A binder at this site on RNA polymerase subunit sigma-24, from the PVC group of bacteria, faced a mixed surface: largely helical, with greasy side chains lying among arginines and small polar groups. Covering the former meant also accommodating the latter, which are costly to remove from water. The binder here was a nanobody, mutated in rounds that were each compared with the best design so far, called the reference. All structures and effects described were computed, with designs judged at their predicted interface, and none was measured.

Target sequence: MDEYERLVDAYRKGDDTALERLVQSLRRPLYGFIYHMTEGRDDADDIFQETWRRAIRRLSRFRTGNFRAWLFRIAHNLIIDRARRNRLLTRPDEDSPDPLALLPDKRPTPDQEAIHSETARRIAEAVAALPPEQREVFVLRTQLGLSFREIAAIQKTSINTALGRMHYAIQRLRRDLLDLRPDTGQDSES

Starting nanobody: QVQLVETGGGLVQPGGSLKLSCAASGSIFGFIEVGWYRQAPGKQRELVATMYLFGGTESEDSVKGRFTISRDNAKNTVYLQMNSLKPEDTAVYYCNAHDLLDFNAEYWGQGTQVTVSS

Residues are numbered sequentially along each chain, without an antibody numbering scheme. At the start, the binder's CDR1 loop touched target Thr119, Ile123 and Ile170. CDR2 lay around target Phe138 and Thr142, and CDR3 reached the stretch from target His167 to Arg181. Every mutation below is in the binder.

The first round combined Tyr52→Ser in CDR2 with Leu100→Pro in CDR3 and was predicted to be damaging. Tyr52 had rested against target Arg141, Thr142 and Gly145, while Leu100 had touched target Leu173 and hydrogen-bonded through its backbone to Arg174. The variant could not be placed reliably. Losing a broad ring or stiffening the backbone with proline could each have been responsible.

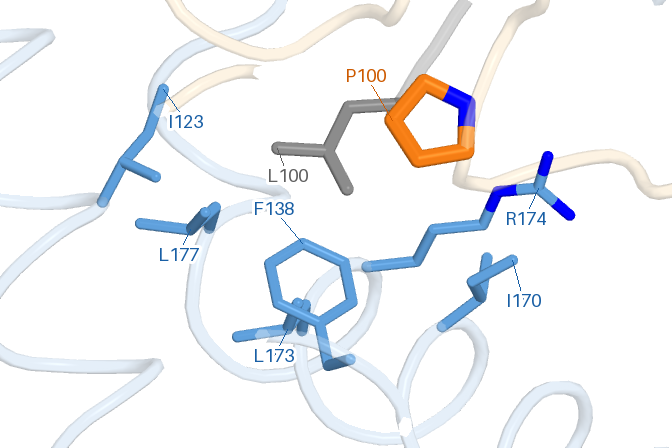
Leu100→Pro overlaid on the earlier pose near target Leu173 and Arg174, with the old side chain gray, the new one orange and target residues blue. Dashes in these pictures mark polar contacts in a single prediction; the text goes by what most predictions agree on, which may be fewer bonds.

Tyr52→Phe, made alone, was predicted to be advantageous and became the reference. The ring kept its contacts with target Arg141, Thr142 and Gly145, although binder Phe29 lost target Thr119 and binder Leu100 lost its earlier interactions. The mutation removed only a hydroxyl, so that group may have been paying a price for leaving water without finding a good partner.

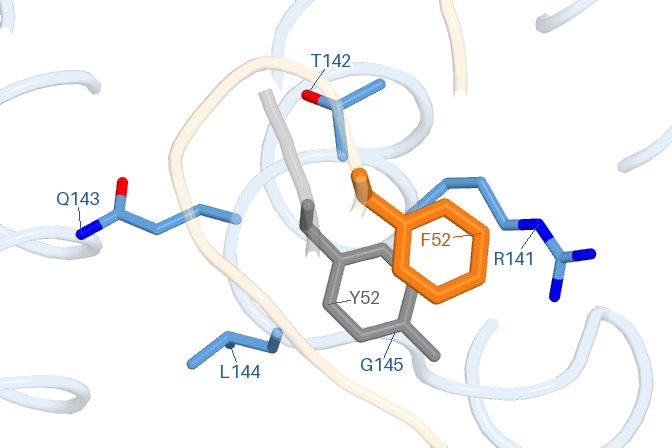
Tyr52→Phe beside target Arg141, Thr142 and Gly145.

Next came Phe54→Leu in CDR2 and Phe103→Tyr in CDR3, giving what was expected to be a stronger binder; both were carried forward. Leucine gave up target Ile123 and Val127 but stayed against Phe138, Thr142 and Gln143, keeping the backbone hydrogen bond to Thr142. Tyr103 lost the contact that phenylalanine had made with target Ile170. These contacts did not explain the gain, and neither mutation could be credited alone.

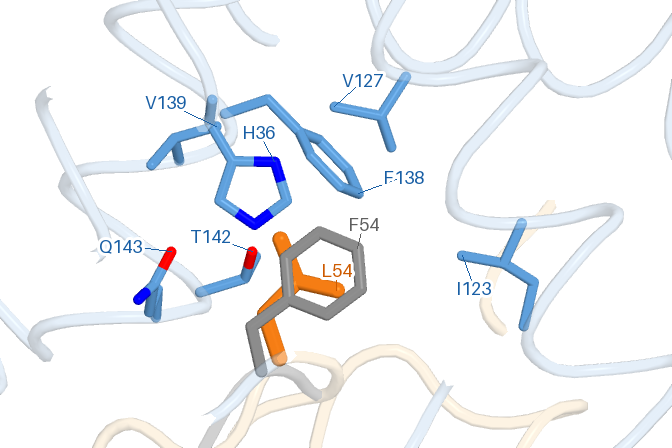
Phe54→Leu among target Ile123, Val127, Phe138, Thr142 and Gln143.

In CDR1, Phe29→Leu with Gly30→Leu was predicted to be advantageous, and the pair entered the reference. Leu29 still touched target Thr119 and Ala120, though no longer Ile123. Where glycine had only grazed target Leu180, Leu30 now settled against it. Leucine against leucine shields nonpolar surface from water, a plausible benefit, although the two mutations were not separated.

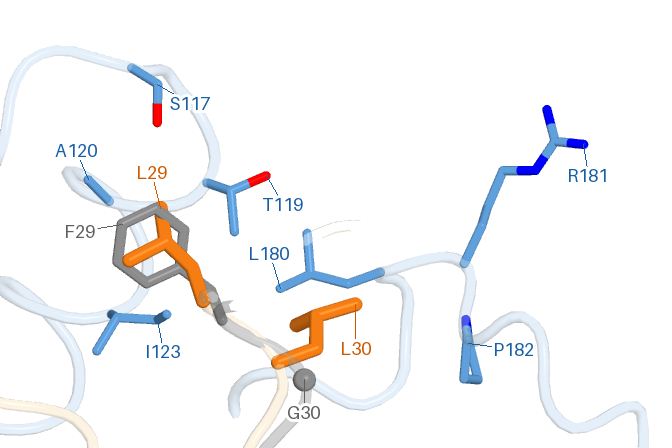
Phe29→Leu and Gly30→Leu near target Thr119, Ala120, Ile123 and Leu180.

Gly55→Tyr in CDR2, together with Asp99→Met in CDR3, was predicted to be severely damaging. Gly55 had formed a hydrogen bond with target Thr142, backbone to backbone, whereas Asp99 had no consistent partner. No dependable binding arrangement emerged for the variant. A large ring at so close an approach may have been hard to accommodate, but the methionine could also have contributed.

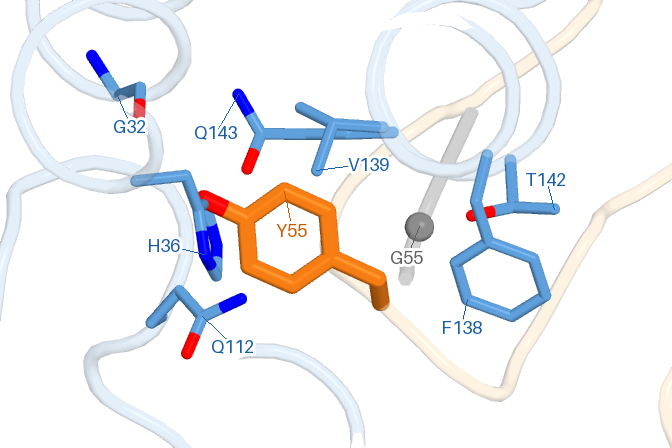
Gly55→Tyr overlaid on the earlier pose near target Thr142 and Gln143.

With Leu53→Arg and Gly55→Lys, both in CDR2, the nanobody was expected to be a much weaker binder. Leu53 had covered target Ile123 and Phe138; in a shifted pose, the arginine instead formed a salt bridge with target Asp111. The backbone bond at position 55 moved from target Thr142 to Gln143, and binder Phe52 left Arg141 and Thr142. The new charge pair apparently could not repay the disruption of the original fit.

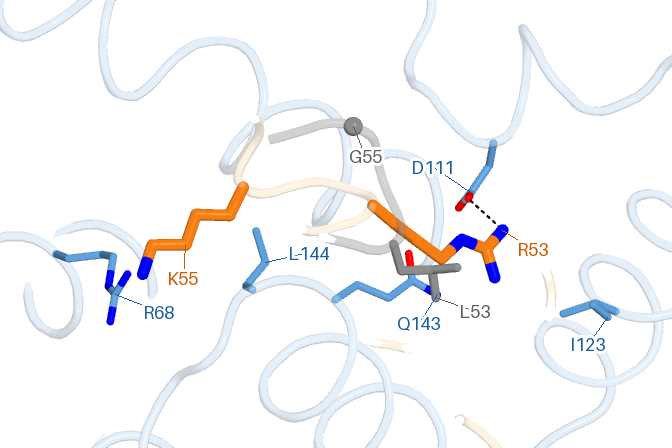
Leu53→Arg and Gly55→Lys with target Asp111, Ile123 and Gln143, the old binder overlaid on the new pose.

The CDR3 pair Asp99→Asn and Leu100→Ile was predicted to be tolerated, leaving the reference unchanged. Asparagine, like aspartate, found no lasting partner. Isoleucine met target Phe138 and Leu173 and made a backbone hydrogen bond to Arg174, where leucine had been only loosely engaged. Meanwhile binder Leu29 lost target Ala120 and binder Leu53 lost Ile123, so gains and losses may have cancelled.

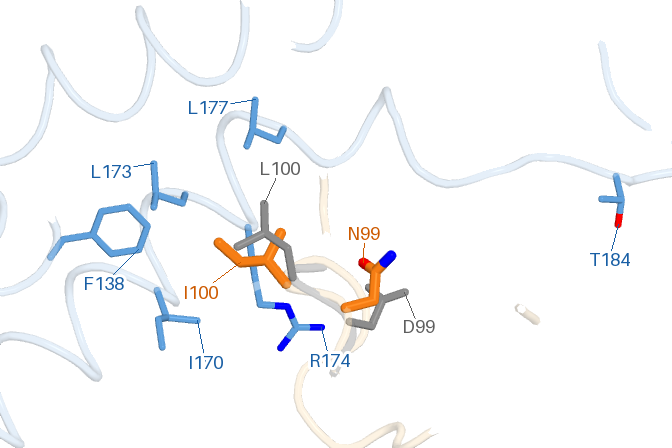
Leu100→Ile and Asp99→Asn near target Phe138, Leu173 and Arg174.

Phe52→Tyr accompanied by Gly55→Arg was predicted to be strongly damaging. The binder changed position, with the ring at 52 moving from target Arg141, Thr142 and Gly145 to Gln143. Arg55 bonded to the backbone of Gln143 and touched Leu144, while binder Leu53 and Leu54 both came away from target Phe138. Tyrosine had occupied the original site in the starting design, which made the arginine the likelier cause of the displacement.

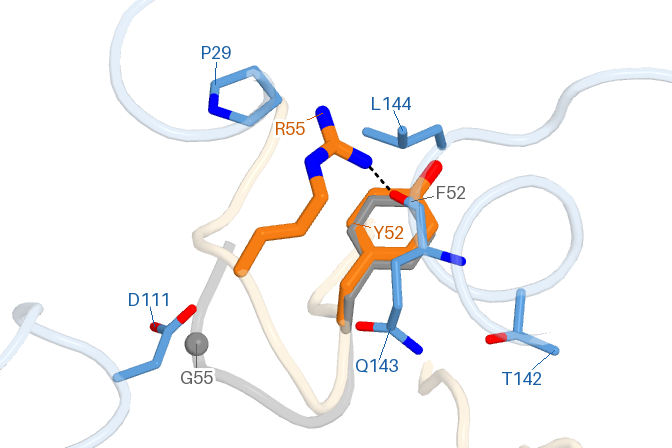
Gly55→Arg and Phe52→Tyr near target Thr142, Gln143 and Leu144, the old binder overlaid on the new pose.

On its own, Asp99→Gly was predicted to be tolerated and was not retained. Aspartate had lacked a steady contact, while the glycine backbone hydrogen-bonded to target Arg174. Binder Leu100 gained a similar bond as Leu101 lost one, suggesting that CDR3 had traded interactions for no net benefit.

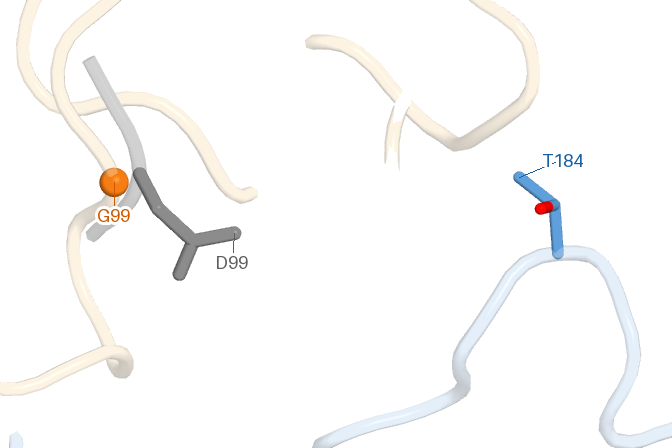
Asp99→Gly with target Thr184.

A round in CDR1 paired Gly26→Ala with Ile32→Gly, and the result was expected to be a far weaker binder. Position 26 had no regular contact with the target in either form. Ile32, however, had leaned on target Phe138, and glycine offered nothing in its place. Lost hydrophobic cover was the simplest reading, though either mutation might also have altered the loop's shape.

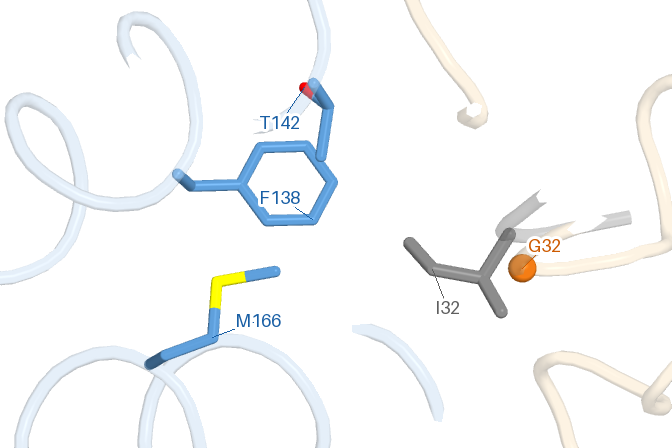
Ile32→Gly near target Phe138, Thr142 and Met166.

Leu54→Trp was predicted to be damaging. The larger ring reached target His36 and Val127 and preserved the backbone bond to Thr142, but gave up leucine's side-chain contacts with Phe138 and Thr142. Binder Ile32 also left Phe138. Tryptophan seemed too bulky to sit here without disturbing its neighbors.

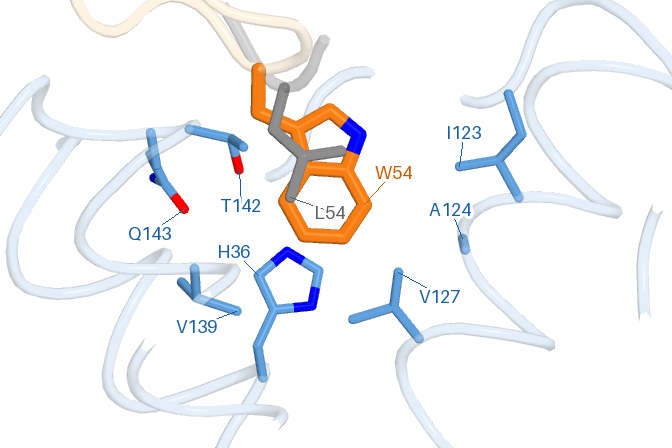
Leu54→Trp among target His36, Val127, Val139, Thr142 and Gln143.

Leu54→Phe with Glu58→Arg, both in CDR2, was predicted to be tolerated, so the reference stood. Unlike tryptophan, phenylalanine kept target Phe138 and Thr142 while extending to His36, Ile123 and Val127. The charge reversal at 58 removed a salt bridge with target Arg141 and left only a glancing touch on Gly145. Either both changes mattered little or one offset the other.

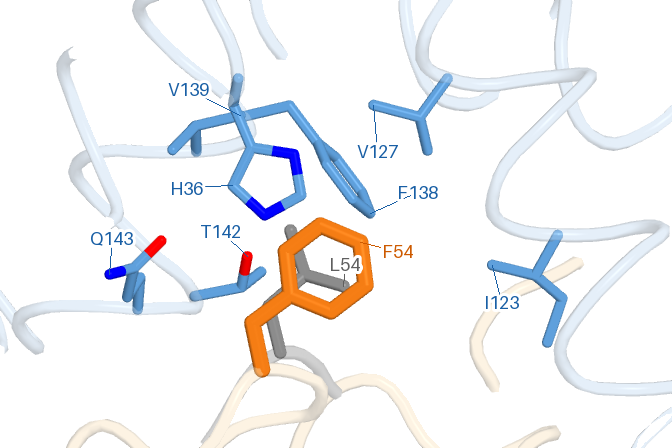
Leu54→Phe among target His36, Ile123, Val127, Phe138 and Thr142.

Back in CDR1, Ser27→Asp and Leu30→Phe were together predicted to be tolerated and were not adopted. Position 27 only brushed target Thr119, before and after. Phe30 maintained the contact with target Leu180 and added Thr119, while binder Leu53 lost Ile123. This part of the site apparently had room for a ring but offered no clear reward for it.

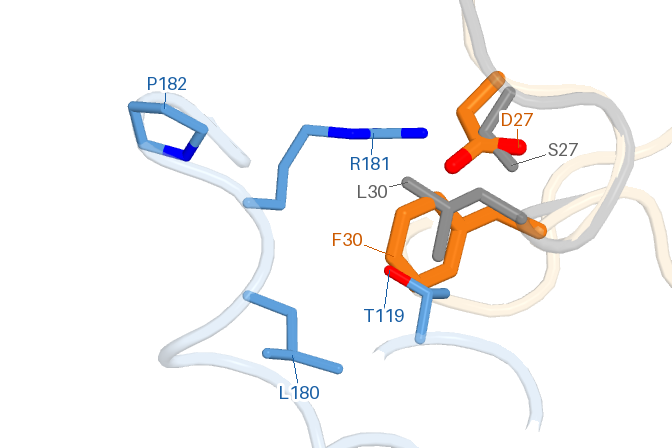
Leu30→Phe and Ser27→Asp near target Thr119 and Leu180.

The combination of Leu29→Phe and Leu53→Gly was predicted to be severely damaging. Leu29 had touched target Thr119 and Ala120, and Leu53 had lain against Ile123 and Phe138; the variant had no trustworthy pose. Since earlier references had carried Phe29, suspicion fell mainly on the glycine, which stripped a hydrophobic side chain from the middle of the interface.

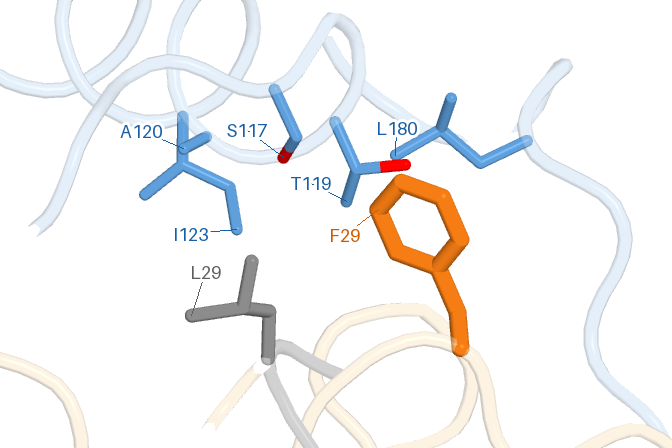
Leu29→Phe overlaid on the earlier pose near target Thr119, Ala120 and Ile123.

For Leu30→Ile with Asp102→Gly in CDR3, predicted binding was essentially unchanged, and neither mutation was kept. The pose shifted, with Ile30 holding target Leu180 and picking up Thr119 as binder Leu29 lost Thr119 and Ala120. Gly102 just skimmed target Arg174, where aspartate had made no stable contact. Position 30 thus seemed to accept several hydrophobic shapes.

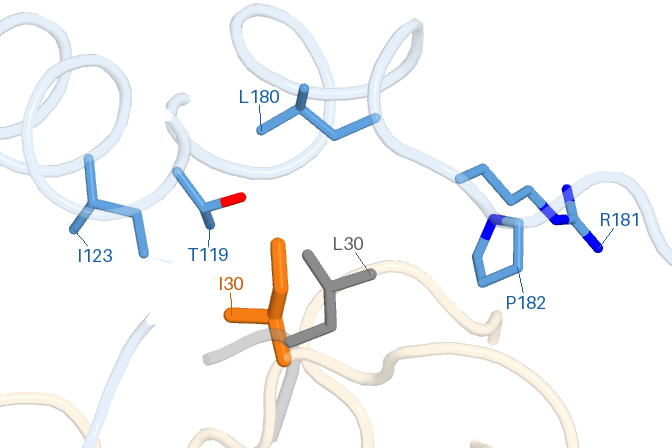
Leu30→Ile near target Thr119, Ile123 and Leu180.

Leu54→Gln gave a design expected to be a weaker binder. Glutamine kept the backbone bond to target Thr142 and added another hydrogen bond to that residue, but lost leucine's contacts with Phe138 and Val139. A polar amide already bonds well with water, so its new bond probably earned less than the nonpolar contact it replaced.

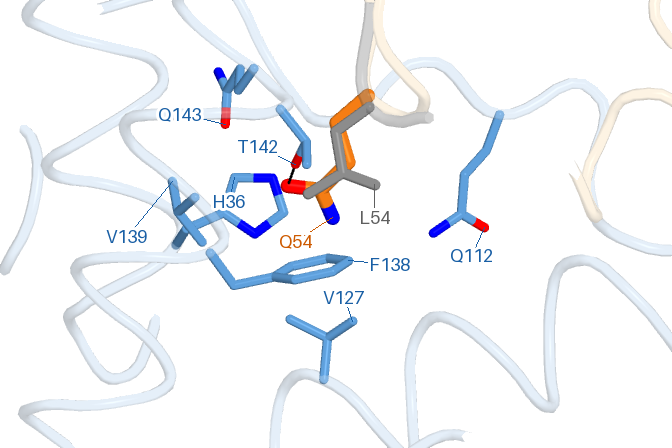
Leu54→Gln beside target Phe138, Val139, Thr142 and Gln143.

Tested alone, Gly55→Arg was predicted to be strongly damaging. The backbone bond to target Thr142 gave way to a hydrogen bond with the backbone of Gln143, and the binder moved. Its Ile32, Phe52 and Leu53 lost target Phe138, Arg141 and Ile123, respectively. This mutation was therefore sufficient to upset the modelled interface. Taken with the tyrosine and lysine variants, it suggested that the turn needed glycine's small size or backbone freedom.

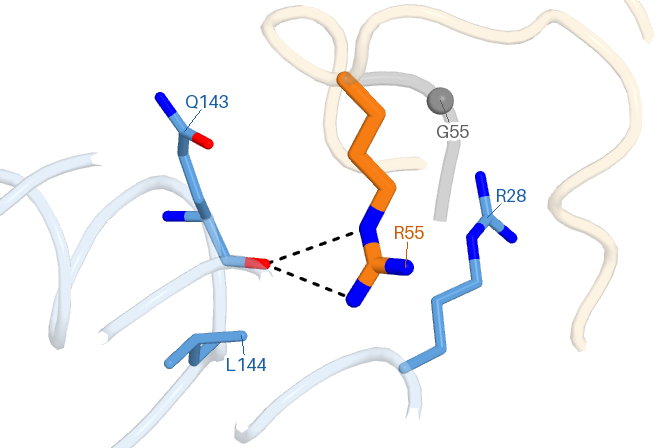
Gly55→Arg near target Arg28, Gln143 and Leu144, the old binder overlaid on the new pose.

His98→Lys and Tyr103→Pro, both in CDR3, were predicted to be advantageous and became part of the reference. Position 98 made no persistent target contact as either residue. Tyr103 had by then been touching target His167, whereas proline lay against Arg174, and binder Leu101 lost its backbone bond to that arginine. Proline may have steadied the loop, but the contacts gave no clear explanation and the lysine's share was unknown.

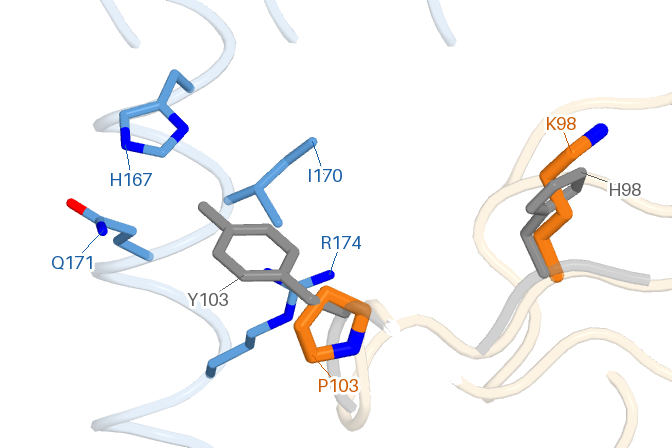
Tyr103→Pro and His98→Lys near target His167, Ile170 and Arg174.

That design was the best overall and was expected to be a far stronger binder than the starting nanobody, with a confidently modelled interface. It carried Phe29→Leu, Gly30→Leu, Tyr52→Phe, Phe54→Leu, His98→Lys and, by way of tyrosine, Phe103→Pro.

Final nanobody: QVQLVETGGGLVQPGGSLKLSCAASGSILLFIEVGWYRQAPGKQRELVATMFLLGGTESEDSVKGRFTISRDNAKNTVYLQMNSLKPEDTAVYYCNAKDLLDPNAEYWGQGTQVTVSS

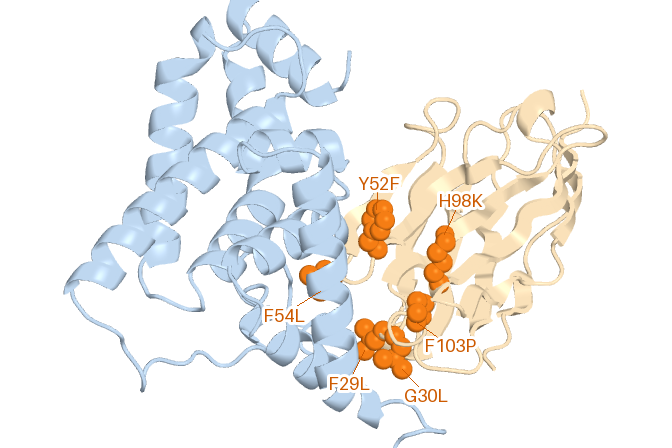
The whole final complex, with the target pale blue, the binder pale orange and side chains that differ from the start as orange spheres.

For this target, the predictions favored hydrophobic cover around its Phe138, supplied by binder Ile32, Leu53 and Leu54, beside a close backbone fit from binder Gly55 and Gly56 along target Thr142 and Gln143. Binder position 52 did best with phenylalanine against target Arg141, Thr142 and Gly145. Position 54 suited leucine and could accommodate phenylalanine, while position 30 accepted leucine, isoleucine or phenylalanine against target Leu180, with binder Leu29 nearby on Thr119.

In the final CDR3, Leu101 lay along target Arg174, Leu177 and Arg181, while Pro103 and the backbone of Leu100 also engaged Arg174. Binder Asp99 formed a salt bridge with target Arg181, though it had been replaceable in an earlier reference. The predictions argued most directly against replacing Gly55 with a large side chain and against tryptophan or glutamine at 54. On evidence from paired mutations, they also disfavored glycine at 32 or 53 and arginine at 53. New hydrogen bonds and salt bridges did not rescue designs that gave up the nonpolar fit around target Phe138.